# A nanobody against a bacterial reductase, swap by swap

Let's begin with the surface our nanobody covers: a patch made mostly of loops, with some strand and a few helical residues. It belongs to 3-oxoacyl-[acyl-carrier protein] reductase from Alphaproteobacteria, an enzyme of fatty acid synthesis.

Here is the target: MRKLENKVALITGASRGIGRAIAEVYGREGAKVVVNYVSNKAAADATADAVKAAGGDAVVLQGDSMDPVAVRRLFDEGQKAFGALDIVVANAHPGMPGIAAGAPTQLSEEAIDHQLKVLKGFIVTFQEAGRRVRDNGVIISLSSGTTRLAVPEHCLYSSTKLAIEQLTRALSREVAIRGVRALTLAPGLIRTDRIAGLAVGPTGSAPAPAIPTPFTRPGEPEEVADAALFLASNDARWVNTTTVYVNGGAVYAQ

And here is the starting nanobody: QVQLQESGGGLVAAGGSLRLSCAASGNLSAFLQTGWYRQAPGKERELVASITKWGFAAYADSVKGRFTISRDNAKNTVYLAMASLKPEDTAVYYCAANRSPDASEFSDDPKDMDYWGQGTQVTVSS

A model of the two together, with the target as the first chain:
């Protein structure tokens, strides 16, 4: 039996990268997937096609995760398309101002305001997921290994990811009475392009900022997606509240 | 706004060496991914070598073992050391960078690059 047979999954930011890989793996395992995107409909359509080709079903729904009205509509429309939700993957992280917005004393108010809107969007997504996911369902949020690194220029991004981890822990306690699990998935460095004929190897920088892995390569989106599949399945029924690092050994978490 | 400026190109005999430099007018540490791309006449722009701010490098198979990419954040500069040059290395070489909105994801696809230099010509004579 496929691990997610007839499960309904909503994945934010699913048009590319890790989100797309999760959608494809969920579809391969029998899920009906709501593919959320913000701006690139063609990429989202390609994700939906890949989900269907793998044996699942999909619908493509536009919605900006930073807009609370759009988030609520996304959940409404997703339920209209496939019925009640079993799985929510909160993956979208809108790209401005990027991970290196500035050191703490150098942050612009614009960067701060933007990042607060990103965090607000995750909170609203958590509210909708917690309220709507079916009993015994699962909520997975995406964090980052940068939460274990004190790089000054990443302070807004990494603080937001830490806030997401703590909010997920709080959510898990609130929804546990319904048998719902809520947890975070923290990928390491993931190569998302598909360029053929590349030799990927050890660091070439001098001095190199090392985030070494025992495997001396970045991860692939499918390697994160396989973990997200396990976490969404009944095999992970005792995995809750925690942050699961999928980083090839790059960042050691306690 | 970041501007990228390449230098170090020129004419060189086969078997020779060149070192390309890409100076950034802004803070290079803001970019997760930087790289060198090239475009020969009548061909599409292709990745030559890239390096993340964490030091992971990727090389096109055609240049592996001959080219070395490096990044000096203190000087806001990315370098491409090219050795054992061949006539097929003749192209315009471009520096590129992207800001990547997520620390967990990076891409070397030209379509994902946010900033491009104007290019520097490398010509390798037979």

Every structure and binding outcome you'll meet is predicted by computation, and none is measured. Numbering runs sequentially along each chain, with no antibody scheme. Each candidate makes one swap in the parent sequence, meaning the best design so far.

## 1. Ile51Thr

We start in the binder's CDR2 with Ile51Thr. The isoleucine only grazes target Gly204 and Ser205.

Following this swap, the binder is predicted to bind far less tightly, so the parent stays. No reliable pose emerges. Such faint contacts hardly explain the loss; perhaps isoleucine supports the nanobody's own fold beneath the loop.

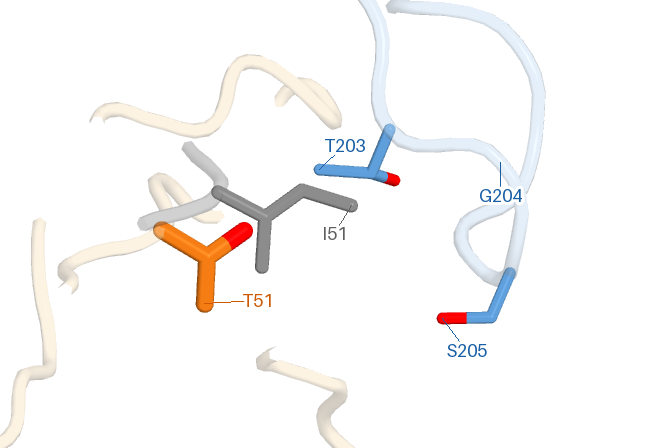
Ile51Thr, with the old side chain gray, the new one orange, and target Thr203, Gly204 and Ser205 blue. Dashes in these pictures mark polar contacts in a single prediction; the description keeps to bonds found in a majority of the models.

## 2. Trp54Leu

Also in CDR2, Trp54Leu replaces a large ring that rests against target Leu189 and Ile211.

The predicted affinity shows no real departure from the parent, which we keep. Leucine merely brushes target Leu189 and Ala210, so the ring's packing seems dispensable in this background.

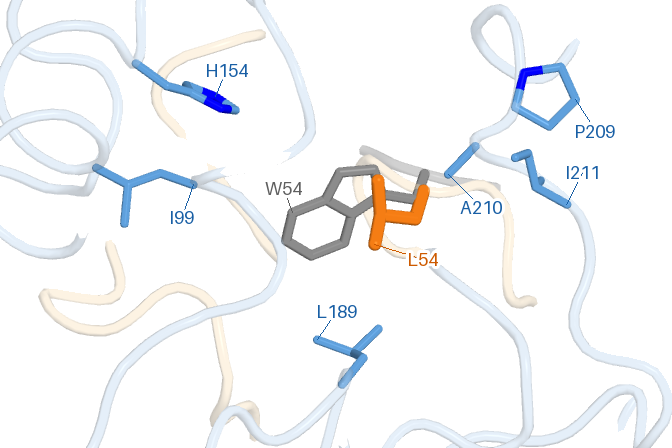
Trp54Leu near target Leu189, Ala210 and Ile211.

## 3. Ser104Gly

Over in CDR3, we try Ser104Gly. The serine sits against target Pro187 and hydrogen-bonds to its backbone, while its own backbone pairs with target Ile190.

Of the two, parent and candidate, the better predicted binder is the parent, by a wide margin. The candidate cannot be placed with confidence. Glycine may leave a small space empty and make the loop too flexible.

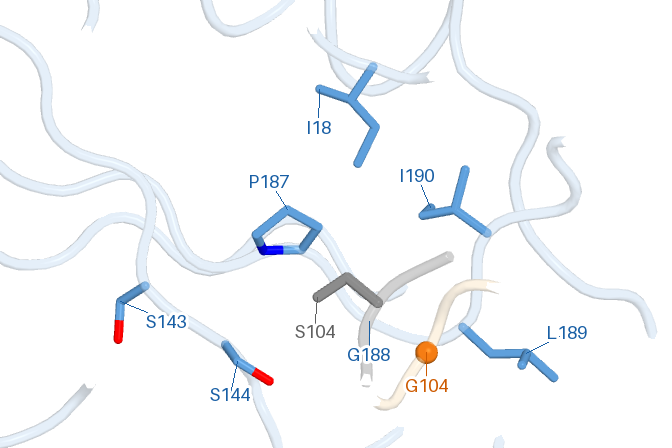
Ser104Gly among target Ser144, Pro187 and Ile190.

## 4. Tyr59Asn

Tyr59Asn changes a CDR2 residue whose backbone hydrogen-bonds to the backbone of target Ala199.

What this produces in the model is essentially unaltered binding, and the parent stands. Asparagine keeps the bond, although binder Pro101 loses its packing on target Gly95. A main-chain contact plausibly cares little about the side chain.

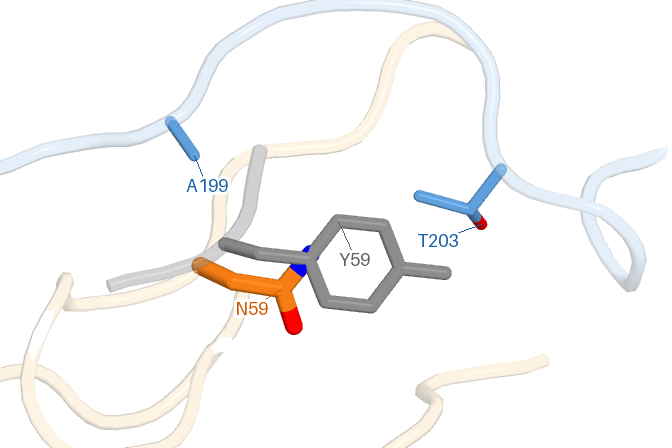
Tyr59Asn with target Ala199 and Thr203.

## 5. Asp108Leu

Now consider Asp108Leu in CDR3. The aspartate forms a salt bridge with target Arg191 and a backbone hydrogen bond to target Asp193, whose negative charge lies close to its own.

Computationally, this candidate binds more favorably, and it becomes the parent sequence. Leucine gives up the salt bridge, keeps the backbone bond and packs against target Asp193. Elsewhere, target Thr203 gains packing from binder Ile51 and hydrogen bonds from the backbone of binder Gly55. Relief of charge repulsion, together with these contacts, may outweigh the lost bridge.

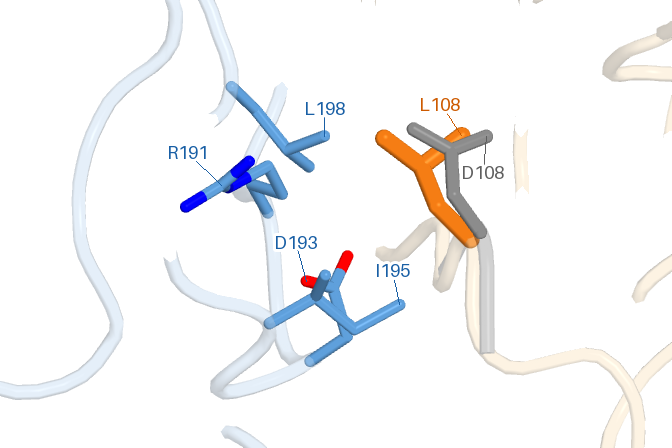
Asp108Leu beside target Arg191, Asp193 and Leu198.

## 6. Glu105Gln

Glu105Gln removes a charge from CDR3. The glutamate makes a salt bridge with target Arg16, hydrogen-bonds to the backbone of target Ile18, and lies against that residue and target Thr192.

With this swap, the binder is expected to bind less tightly, so glutamate stays. Glutamine preserves those contacts except the bridge, suggesting that charge helps. But the interface also shifts: despite some new contacts, binder Tyr59 and Asp61 lose their backbone bonds to target Ala199 and Gly197.

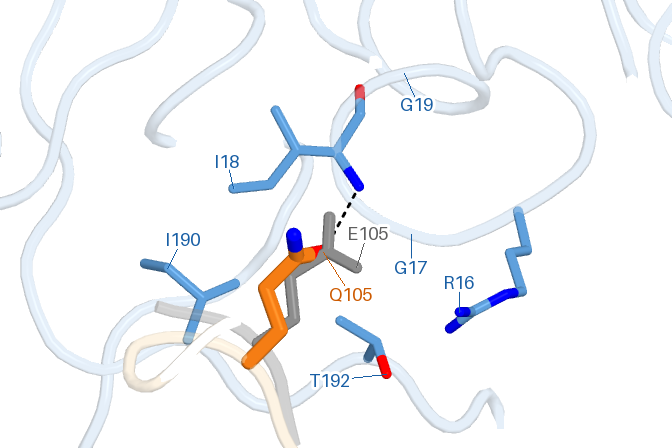
Glu105Gln with target Arg16, Ile18 and Thr192.

## 7. Leu108Ile

Leu108Ile exchanges our CDR3 leucine, which packs against target Asp193 and bonds to it through the backbone, for its isomer.

The affinity prediction is a decline from the parent, and we keep leucine. Isoleucine actually touches more, reaching target Arg191 and Leu198 too, but binder Gly55, Tyr59 and Asp61 each lose a backbone hydrogen bond. Branching next to the main chain may help locally while straining the fit elsewhere.

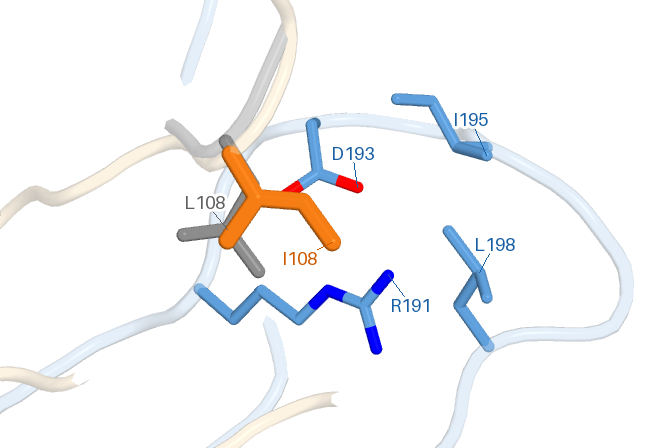
Leu108Ile among target Arg191, Asp193 and Leu198.

## 8. Phe106Tyr

Phe106Tyr adds a hydroxyl to a CDR3 ring nestled among target Leu189, Ile190, Arg191 and Pro218. This residue's backbone pairs with target Ile190 and Thr192.

Between parent and candidate, the prediction strongly prefers the parent. Yet tyrosine retains all those contacts, and only a bond from binder Gly55 to target Thr203 disappears. The contacts don't explain so large a drop; burying a polar hydroxyl is one possible cost.

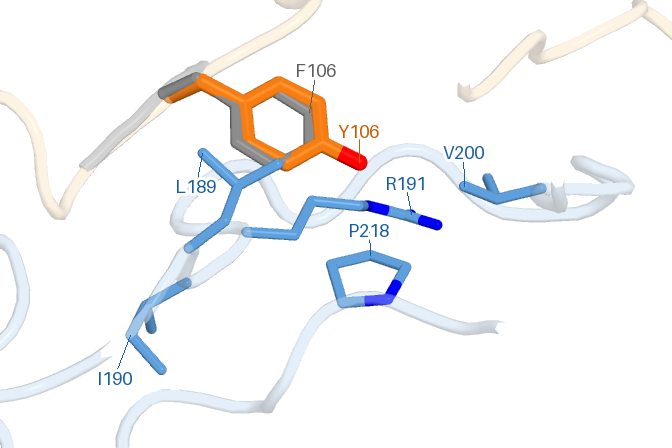
Phe106Tyr with target Leu189, Ile190, Arg191 and Pro218.

## 9. Ser100Pro

Next is Ser100Pro, at a CDR3 serine that shares a backbone hydrogen bond with target Ile99.

What the swap produces is much weaker predicted binding, so we set it aside. Proline only skims target Ile99. New packing appears on target Asp193 and Leu198, but binder Tyr59 and Asp61 lose their backbone bonds. Proline has no amide hydrogen and restricts the chain, and either could disrupt the pairing.

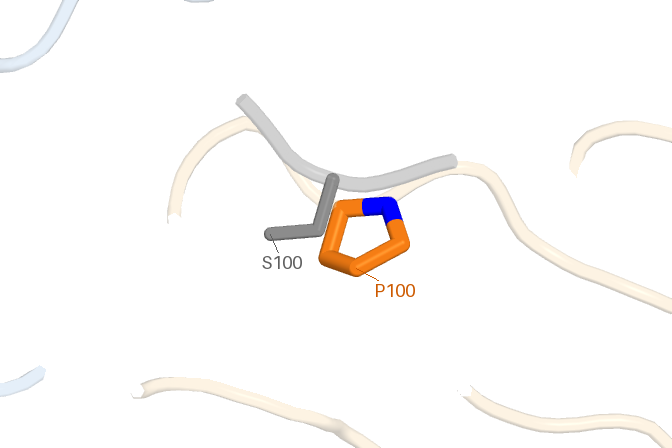
Ser100Pro, with no target residue near enough to be drawn.

## 10. Thr52Ile

Back in CDR2, Thr52Ile replaces a threonine that, in the current parent, only lightly touches target Leu189.

In the computation, this binder compares favorably with the parent and takes its place. Isoleucine itself just brushes target Leu189 and Val200. Around it, binder Trp54 gains packing on target Thr146 and Leu149, and binder Ala57 replaces binder Ile51 against target Thr203. Binder Leu108 stops packing against target Asp193. The benefit looks indirect, perhaps a resettling of CDR2.

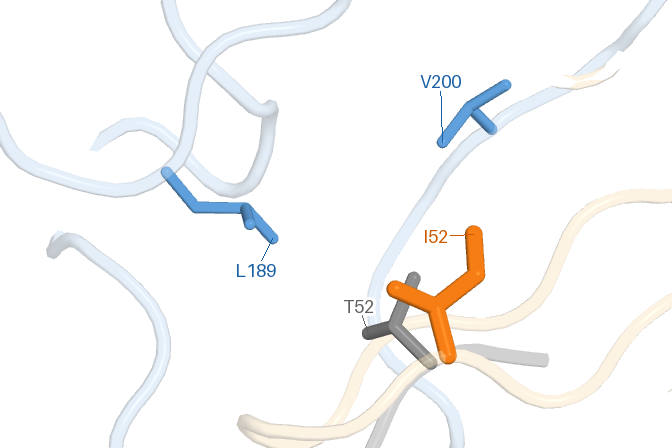
Thr52Ile near target Leu189 and Val200.

## 11. Ser104Leu

Ser104Leu revisits the CDR3 serine that rests on target Pro187 and hydrogen-bonds to its backbone.

Following this change, the modelled binder holds the target less tightly, and serine stays. Leucine keeps the backbone pairing with target Ile190 but trades target Pro187 for Ser144, while CDR2 loses contacts with target Thr146 and Thr203. The side chain is probably too long for this space.

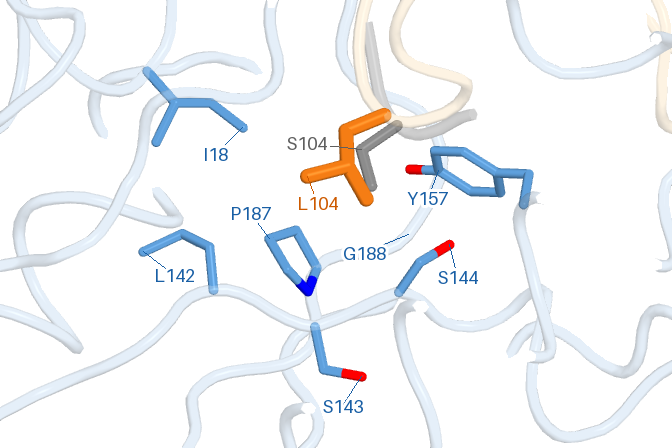
Ser104Leu among target Ser144, Tyr157 and Pro187.

## 12. Asp109Pro

Further along CDR3, Asp109Pro replaces an aspartate lying against target Ile195.

The computed affinity falls steeply from the parent's, so aspartate remains. Proline still meets target Ile195 and adds target Asp193, leaving the loss unexplained by contacts. Its ring may restrict a conformation the loop needs.

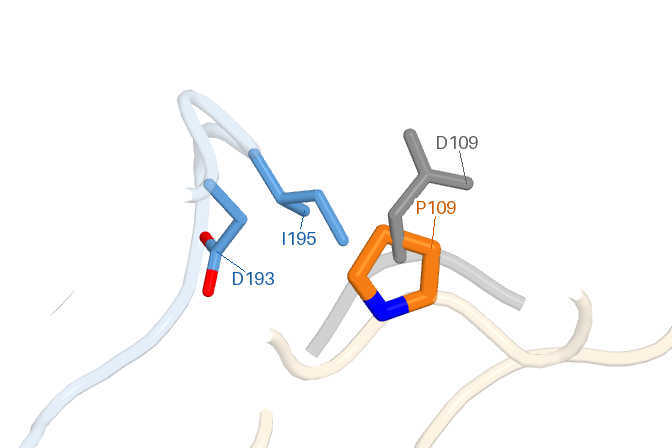
Asp109Pro beside target Asp193 and Ile195.

## 13. Ser107Lys

Ser107Lys changes a CDR3 serine that makes only glancing contact with target Thr192 and Asp193.

Of the two, the parent is predicted to be by far the better binder. The candidate has no trustworthy pose, so we can only speculate. Lysine might seem a good partner for target Asp193, but it may be too bulky here, or be repelled by target Arg16.

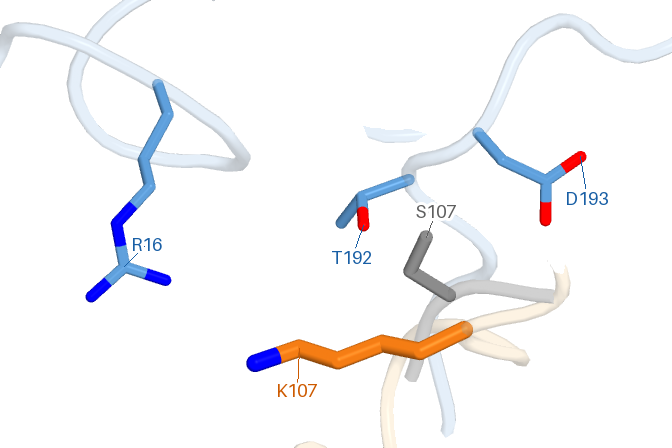
Ser107Lys laid onto the parent's pose, with target Arg16, Thr192 and Asp193.

## 14. Glu105Ile

Glu105Ile returns to the CDR3 glutamate. In this parent it packs against target Ile18 and Thr192 and hydrogen-bonds to the former's backbone, without the earlier salt bridge.

What we get is far weaker predicted binding, and the parent stays. No convincing complex forms in the model. Isoleucine's side chain cannot hydrogen-bond, which may be why it costs more than glutamine did: it surrenders both charge and polarity.

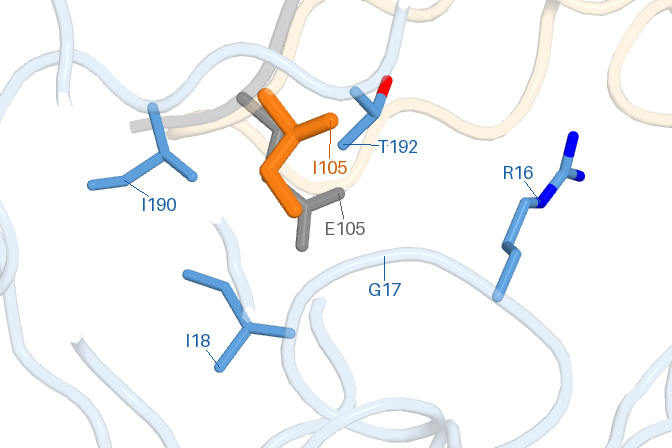
Glu105Ile near target Arg16, Ile18 and Thr192.

## 15. Tyr59Phe

Tyr59Phe removes the hydroxyl from the CDR2 tyrosine whose backbone pairs with target Ala199.

Computationally, the candidate binds comparably to the parent, which we retain. The backbone bond persists, as it did with asparagine, again suggesting that the main chain does the work.

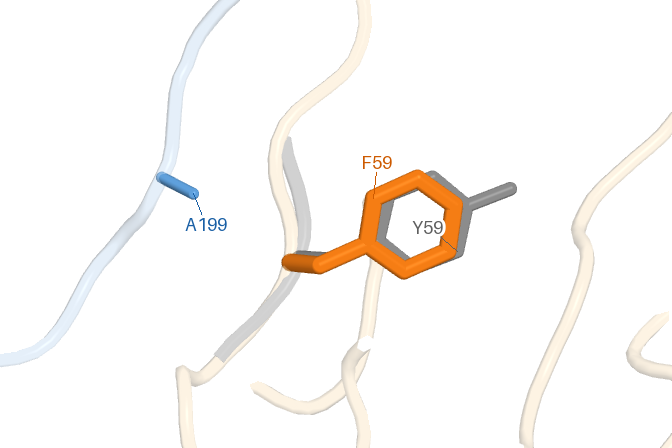
Tyr59Phe beside target Ala199.

## 16. Ser104Val

Ser104Val puts a branched, nonpolar side chain in place of the CDR3 serine that touches and hydrogen-bonds to target Pro187.

After this swap, the binder is predicted to bind about as tightly as the parent, and serine is kept. Valine packs against target Ser144 and Pro187 and preserves the backbone pairing with target Ile190, though binder Gly55 loses a bond to target Thr203. Set beside glycine and leucine, this suggests that size matters more than the hydroxyl.

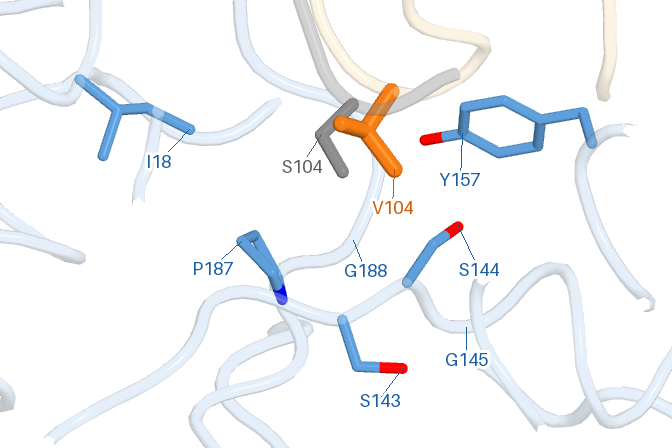
Ser104Val among target Ser144, Tyr157 and Pro187.

## What this target wants

Our best design carries Thr52Ile/Asp108Leu. Its predicted binding is far better than the starting nanobody's, with moderate confidence in the modelled interface.

Here is its sequence: QVQLQESGGGLVAAGGSLRLSCAASGNLSAFLQTGWYRQAPGKERELVASIIKWGFAAYADSVKGRFTISRDNAKNTVYLAMASLKPEDTAVYYCAANRSPDASEFSLDPKDMDYWGQGTQVTVSS

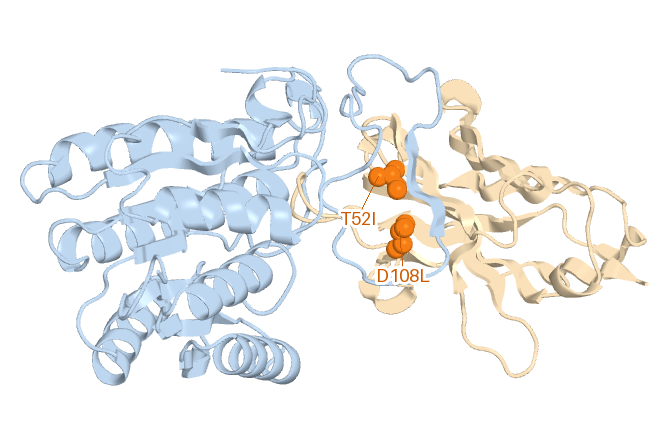
The whole final complex, with the target pale blue, the binder pale orange and the Thr52Ile/Asp108Leu side chains as orange spheres.

The predictions favor a binder that pairs backbone with backbone. In CDR3, Ser100 pairs with target Ile99, and Ser104 and Phe106 with the target stretch from Ile190 to Thr192. Binder Gly55, Ala57, Tyr59 and Asp61 run along target Thr203, Gly201, Ala199 and Gly197.

On that scaffold, they favor a compact side chain at binder position 104, glutamate at 105 and phenylalanine at 106. At 108 they prefer leucine to aspartate or isoleucine, and at 52, isoleucine to threonine. Binder positions 54 and 59 tolerate the swaps tried.

They argue against threonine at binder position 51, proline at 100 or 109, glycine or leucine at 104, and lysine at 107. Several of these sites touch the target only lightly, so choose side chains that preserve the shape of the loops as well as suit the surface they face.